The target is the molecular chaperone DnaJ from Verrucomicrobiota, possibly a single domain of it.

Target sequence: MASRAEQFQVLVTGQPQNSLFRFSLAQALLNEARAAESVPHFEFCVASKSDWMMPRILLGKVLLQLGRTTEAKPLLGAALQLAIEQQHEEPERELRAILADI

Starting nanobody: DVQLVESGGGLVQPGGSLRLSCAASGNTFDYMIMSWFRQAPGKEREFIGAIMGWGGGTYYADSEKGRFTISRDNSKNTLYLQMNSLRPEDTAVYYCAATWNGFLDDADKYYYWGQGTLVTVSS

In silico complex, binder last:
């Protein structure tokens, strides 16, 4: 059985510039304990749209998990600003807690 | 708090077309992945396709390739499903759904659901 990451990898291989497929692949990799592999795909998503909150949160968390805290902070800060502007209360609460702790 | 309401369902003859609408409320419509699912009697929910609201792409189930088109009008907070060449097998309750995550065809990963609109394809 192909894993979810394998299924989404097929989609990304067919359309490498599709940010929806990149997001799906990155999230599947993260869920399957392949966090380092998710980074370039989340980076593609972040670069593709300046006000897309979720890949910023997820990339920031992945970078923290990988010990890359200095790179994570601006992403998490940008995600917090997006959460406030877009009125996402649960992400805002979570991001404030994360940023206070690092 | 996204609320989703489908409309446009009804009775249509085989070979016909319908356009379904999904009106969304709430602050987050433009930033979510939106999808259409359907559920025929006695079956599990079936993924039709997903779209991002800012032009990042669409994804369709292989079974629906070429007949169904998903679109959105962000100024009206509305998701559409254009269905062409309808068949009796397309008879189902059609749902719109929204999520923050990228598990496009996994109904268990969608956080917001409409109540559904019935489409009946029959002579």
């Amino acid at each position: 059985m192909a894993s979810r990451a394998e299924q989404f990898q097929v989609l990304v291989t067919g359309q490498p510039q599709n940010s929806l497929f990149r997001f799906s692949l990155a999230q599947a990799l993260l869920n399957e304990a392949r966090a380092a592999e998710s980074v370039p795909h989340f980076e593609f998503c972040v670069a593709s749209k300046s006000d897309w909150m979720m890949p910023r949160i997820l990339l920031g968390k992945v970078l923290l998990q990988l010990g890359r805290t200095t790179e994570a902070k601006p992403l998490l800060g940008a995600a917090l600003q997006l959460a406030i502007e877009q009125q996402h209360e649960e992400p805002e609460r979570e991001l404030r807690a994360i940023l206070a702790d690092i | 708090d996204v609320q989703l309401v489908e409309s446009g369902g009804g009775l249509v003859q085989p070979g016909g077309s319908l356009r379904l609408s999904c009106a969304a409320s709430g602050n987050t419509f433009d930033y979510m992945i939106m999808s259409w699912f359907r559920q025929a009697p006695g079956k599990e929910r079936e993924f039709i396709g997903a779209i991002m609201g800012w032009g990042g792409g669409t994804y369709y189930a292989d079974s629906e390739k070429g007949r169904f088109t998903i679109s959105r009008d962000n100024s009206k907070n509305t998701l559409y499903l254009q269905m062409n060449s309808l068949r009796p097998e397309d008879t189902a309750v059609y749902y719109c759904a929204a999520t923050w995550n990228g598990f496009l065809d996994d109904a268990d990963k969608y956080y917001y659901w409409g109540q559904g609109t019935l489409v009946t394809v029959s002579s």

The site spans helices and adjoining loops. The target offers hydrophobic side chains such as F8, L11, L20, F21, F23 and W52, among polar and charged ones such as R4, S24, Q27, K49, Q86 and H88. All structures and changes in binding described here are computed, not measured. Numbering is sequential along each chain, not by an antibody scheme. Every substitution is in the nanobody, and each mutant is compared with the parent sequence, the best design up to that point.

## Mutant 1: T58Y and G102E

In CDR2, T58 grazes target N18, L20 and F21; in CDR3, the G102 backbone hydrogen-bonds to target S24 and Q27. By the model, this mutant is far less likely to bind. No reliable pose emerges. A backbone lying so close to the target helix may leave no room for glutamate, though the tyrosine could also contribute.

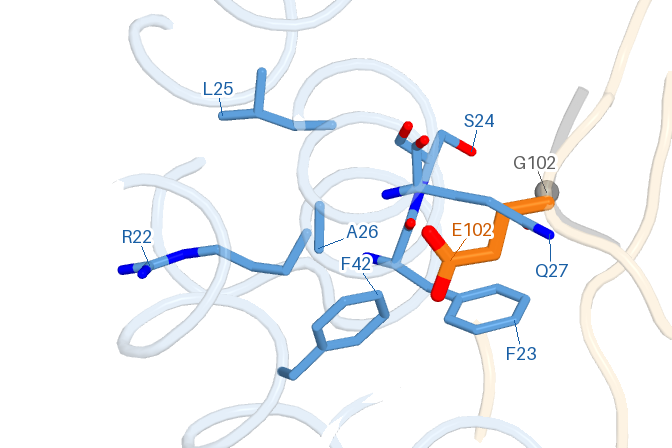
G102E on the parent's pose near target F23, S24 and Q27, with the old residue gray, the new orange and the target blue. Here and below, any dashes link polar atoms that lie close in one sampled model; the text goes by what most predictions agree on, which may be fewer bonds.

## Mutant 2: Y31R and D105K

Y31 in CDR1 rests against target D51 and Q86, while D105 in CDR3 forms a salt bridge with target R4. Predicted binding becomes less likely. The nanobody docks differently, and neither new residue holds a contact. Lysine would put like charge beside R4, which may disfavor the original pose.

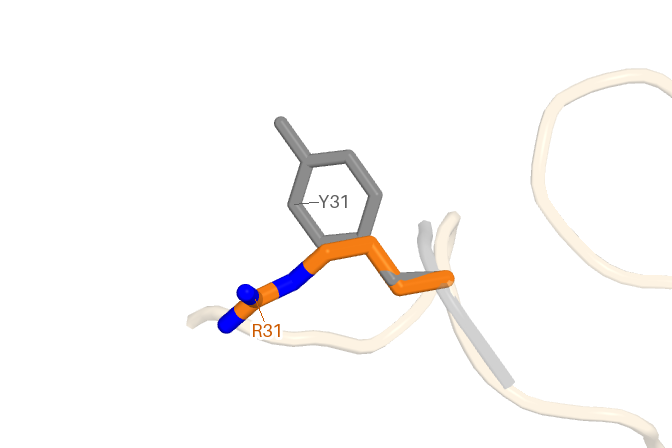
Y31R, with the parent superimposed on the mutant's pose.

## Mutant 3: G56F and L104I

G56 in CDR2 skims target N18, S19 and L20, and L104 in CDR3 lies against target F8, L20 and S24. The model finds this mutant more likely to bind, and it becomes the parent sequence. F56 reaches target K49, and I104 keeps only L20. Nanobody F103 gains target R4, while nanobody W54 loses target K49 and W52. The branched isoleucine may seat CDR3 better, but neither substitution can be credited alone.

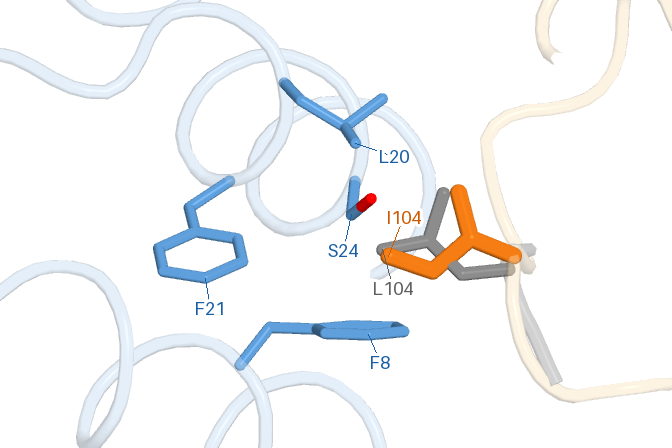
L104I beside target F8, L20, F21 and S24.

## Mutant 4: F103G and I104L

In CDR3, F103 spreads across target R4, F8, Q27, A28 and N31, and I104 touches target L20. The pair leaves the nanobody far less likely to bind in the model, without a dependable pose. Leucine already docks in the starting design, so losing the hydrophobic side chain at 103 is the likelier cause.

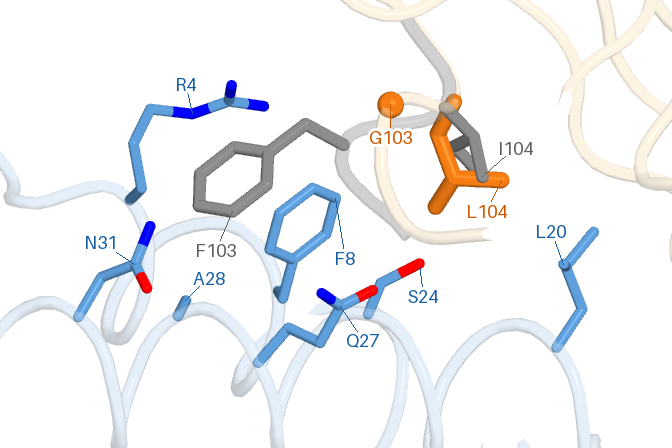
F103G and I104L on the parent's pose, near target F8, L20, Q27 and A28.

## Mutant 5: G57N and D105N

G57 in CDR2 brushes target N18 and L20, and D105 pairs with target R4. Binding is computed to be far less likely, and the nanobody cannot be placed with confidence. Asparagine keeps aspartate's size but lacks its charge, so a lost salt bridge is plausible, although N57 may share the blame.

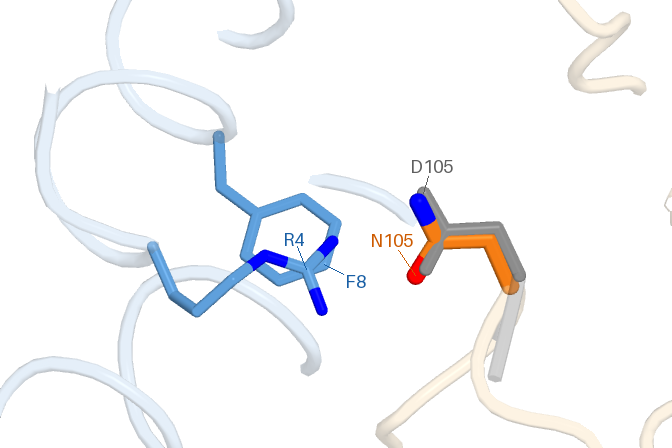
D105N on the parent's pose, beside target R4 and F8.

## Mutant 6: F56G and G57S

In CDR2, F56 leans on target K49, while G57 only skirts target N18 and L20. This mutant is more likely to bind, by the model, and both substitutions carry forward. G56 makes no lasting contact, S57 settles against L20, and nanobody W54 regains target K49 and W52. Serine may fill a small gap, while removing the phenyl ring may free room for W54.

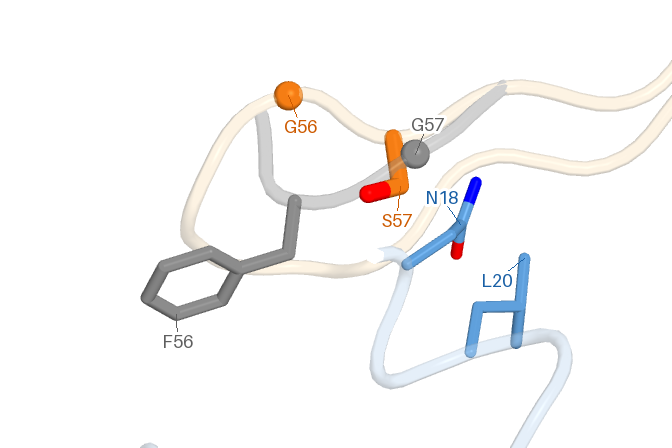
F56G and G57S near target N18 and L20, with the parent superimposed on the mutant's pose.

## Mutant 7: I33V and I104L

I33 in CDR1 contacts target L20 and F23, and I104 also meets L20. The model judges the result less likely to bind. V33 hardly reaches L20, while L104 recovers target F8 and S24. Valine may be too short for this hydrophobic patch, and leucine's wider reach is not necessarily a better fit.

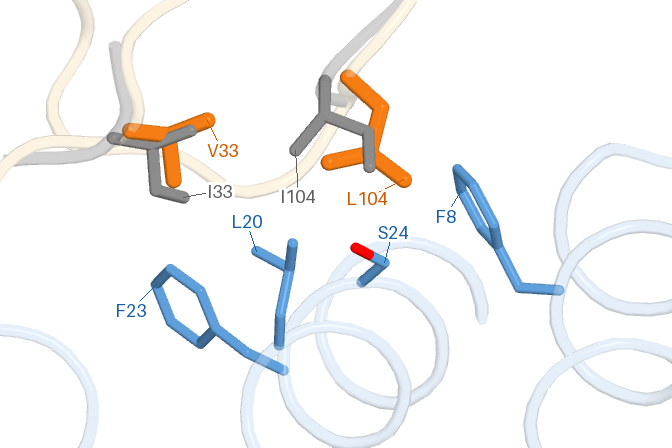
I33V and I104L with target F8, L20, F23 and S24.

## Mutant 8: W54G and F103I

W54 in CDR2 lies against target K49 and W52, and F103 covers target R4, F8, Q27, A28 and N31. Together the substitutions make predicted binding far more likely, giving a new parent sequence. G54 has no stable contact, and I103 retains F8, Q27 and A28. Nanobody Y31, M52 and W100 gain target H88, K49 and M53, respectively. Shedding bulky rings may let all the binding loops settle closer.

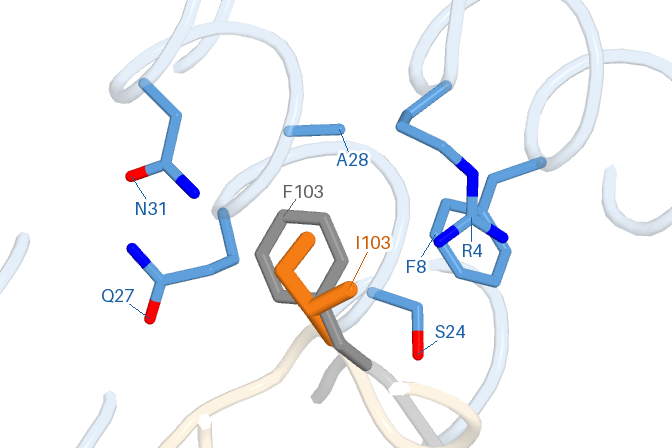
F103I among target R4, F8, Q27, A28 and N31.

## Mutant 9: Y59F and D105N

Y59 in CDR2 sits on target L11 and F21, and D105 bridges to target R4. The modelled mutant is far less likely to bind. Its pose changes, with neither new residue engaged. Losing the charge that complements R4 is again a likely reason, but the missing tyrosine hydroxyl could matter too.

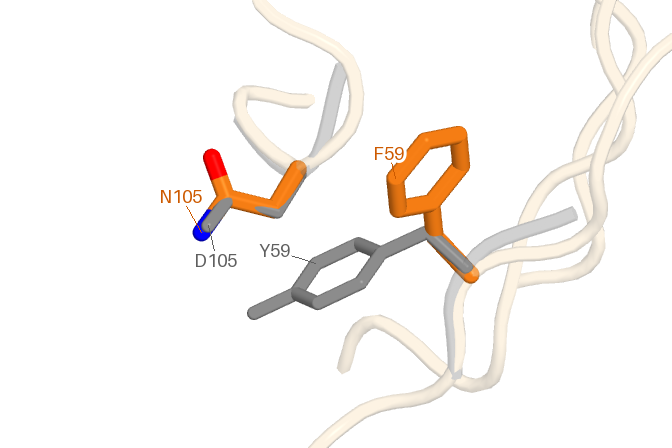
Y59F and D105N, with the parent superimposed on the mutant's pose.

## Mutant 10: M52Y and I103F

Nanobody M52 in CDR2 touches target K49 and W52, and I103 meets target F8, Q27 and A28. By the model, binding is far less likely. Y52 keeps the same partners and F103 adds target R4 and N31, but nanobody W100 and N101 lose target M53 and Q27, respectively. The larger rings may prop that stretch of CDR3 away.

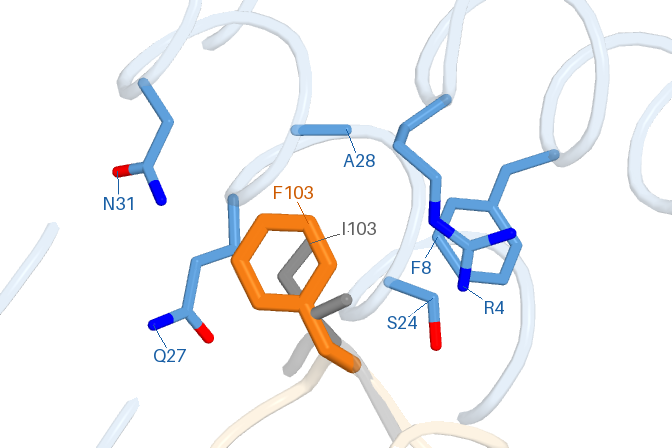
I103F among target R4, F8, Q27, A28 and N31.

## Mutant 11: Y31S and I104L

Y31 rests on target Q86 and H88, and I104 on target L20. This combination is predicted to be far less likely to bind. S31 touches and hydrogen-bonds to H88 but loses Q86, while L104 contacts target L20 and S24. A hydrogen bond may not replace broad aromatic packing, and leucine may add its own cost.

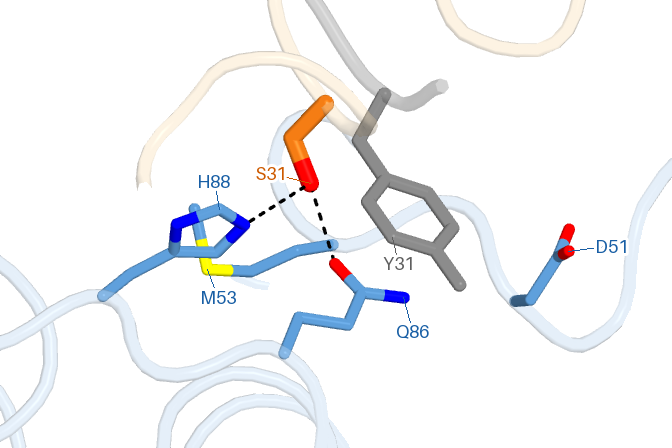
Y31S near target D51, M53, Q86 and H88.

## Mutant 12: N27F and I103F

Nanobody N27 in CDR1 hydrogen-bonds to the target's Q86 backbone and touches its H88; I103 contacts target F8, Q27 and A28. The model rates the mutant far less likely to bind. F27 finds no stable partner, and F103 again extends to target R4 and N31. Nanobody Y31 loses H88, and N101 loses Q27. Both the lost amide and crowding at 103 could contribute.

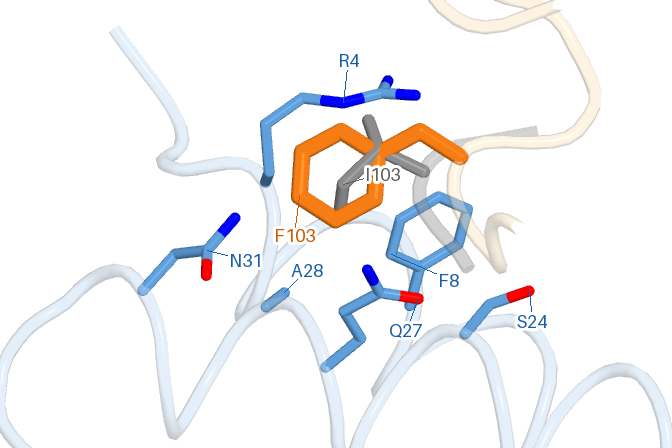
I103F beside target R4, F8, Q27, A28 and N31.

## Mutant 13: N27Y and G102Y

N27 bonds to the backbone of target Q86, and G102 uses its own backbone to bond with target S24 and Q27. Computed binding is far less likely, with no trustworthy pose. Tyrosine probably cannot fit where glycine approaches the helix, and may also fail to reproduce asparagine's hydrogen bond.

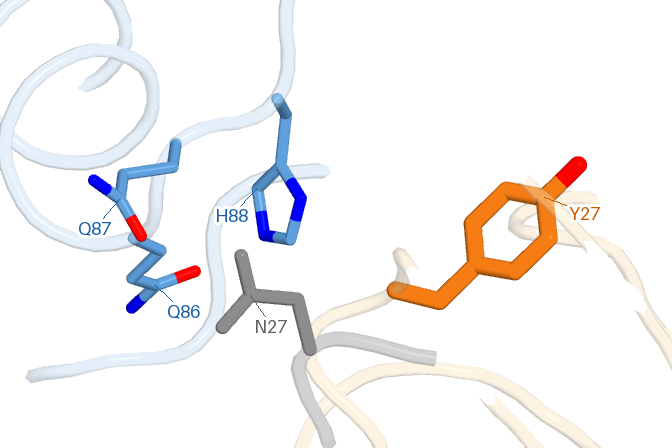
N27Y on the parent's pose, near target Q86, Q87 and H88.

## Mutant 14: G102R and Y112F

In CDR3, G102 hydrogen-bonds to target S24 and Q27, whereas Y112 just grazes target E90. The mutant comes out far less likely to bind in the model. It adopts another pose, where neither new side chain holds a contact. With Y112 so peripheral, crowding by arginine seems the better explanation.

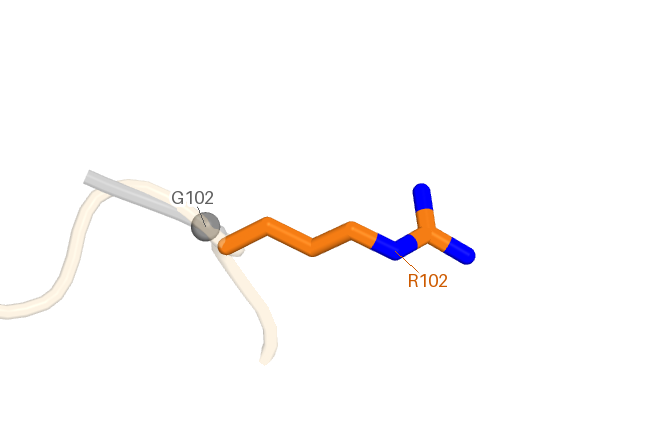
G102R, with the parent superimposed on the mutant's pose.

## Mutant 15: S57L and A107P

S57 hydrogen-bonds to target N18 and touches target L20, while A107 in CDR3 has no regular partner. The predicted likelihood of binding is essentially unchanged, and the parent sequence stays. L57 lies against N18 and L20, and P107 remains unengaged. Added packing may offset the lost hydrogen bond.

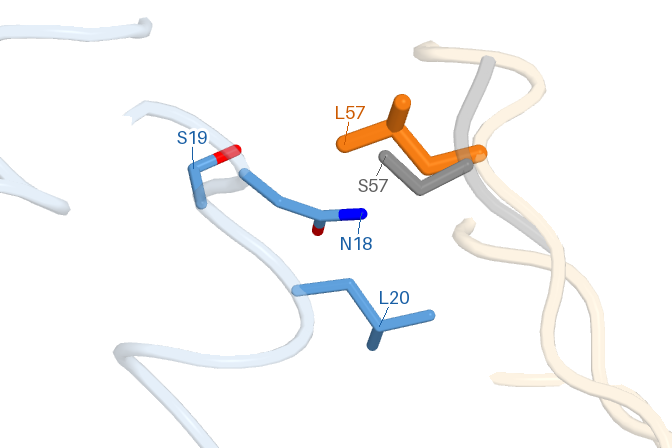
S57L beside target N18, S19 and L20.

## Mutant 16: Y31D and M52G

Y31 contacts target Q86 and H88, and nanobody M52 contacts target K49 and W52. The model makes this mutant far less likely to bind. D31 shifts to target M53, bonding to its backbone. G52 only brushes target L20, and nanobody S57 loses its packing there. The new polar contact probably cannot repay the loss of two substantial side chains.

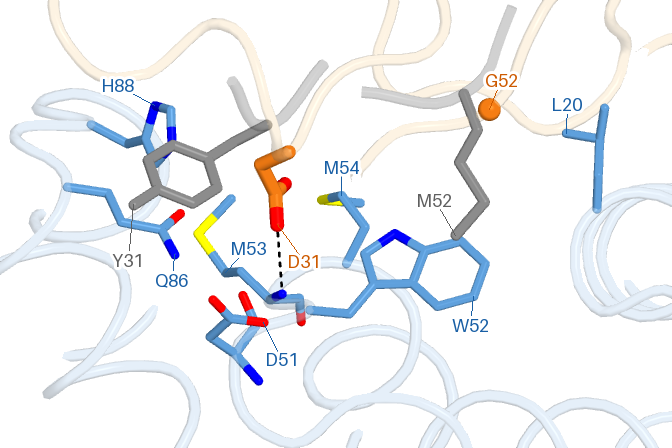
Y31D and M52G near target L20, W52, M53, Q86 and H88.

## The preferred design

Mutant 8 is the best overall, far more likely to bind than the start by the model, with a confidently predicted interface. It differs from the start by W54G, G57S, F103I and L104I.

Final sequence: DVQLVESGGGLVQPGGSLRLSCAASGNTFDYMIMSWFRQAPGKEREFIGAIMGGGGSTYYADSEKGRFTISRDNSKNTLYLQMNSLRPEDTAVYYCAATWNGIIDDADKYYYWGQGTLVTVSS

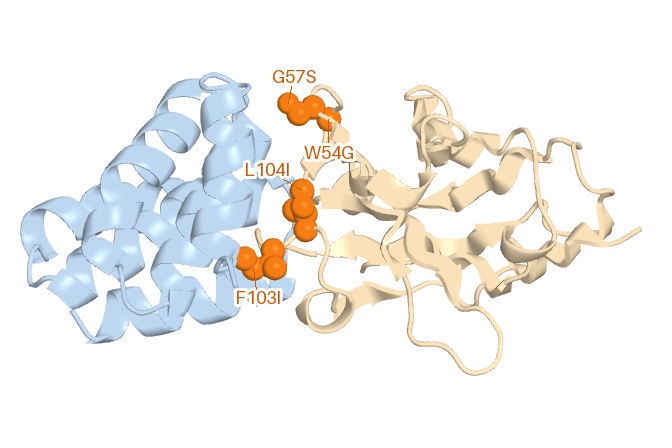
The final complex, with the target pale blue, the nanobody pale orange and side chains that differ from the start as orange spheres.

Because substitutions come in pairs, preferences at single positions are inferences. The predictions favor an interface built around CDR3: a large aromatic W100 against target M53, M54, H88 and P91; glycine at 102 bonding to target S24 and Q27; compact, branched isoleucines at 103 and 104 against target F8 and L20; and acidic D105 facing target R4.

Around that core, they favor the amide of N27 and the ring of Y31 at target Q86 and H88, and hydrophobic packing from I33 on target L20 and F23, M52 on target K49 and W52, and Y59 on target L11 and F21. Glycine suits nanobody positions 54 and 56, and 57 accepts serine or leucine. The predictions argue against bulk at 102, removing or reversing the charge at 105, glycine or phenylalanine at 103, and trimming the side chains at 31, 33 or 52.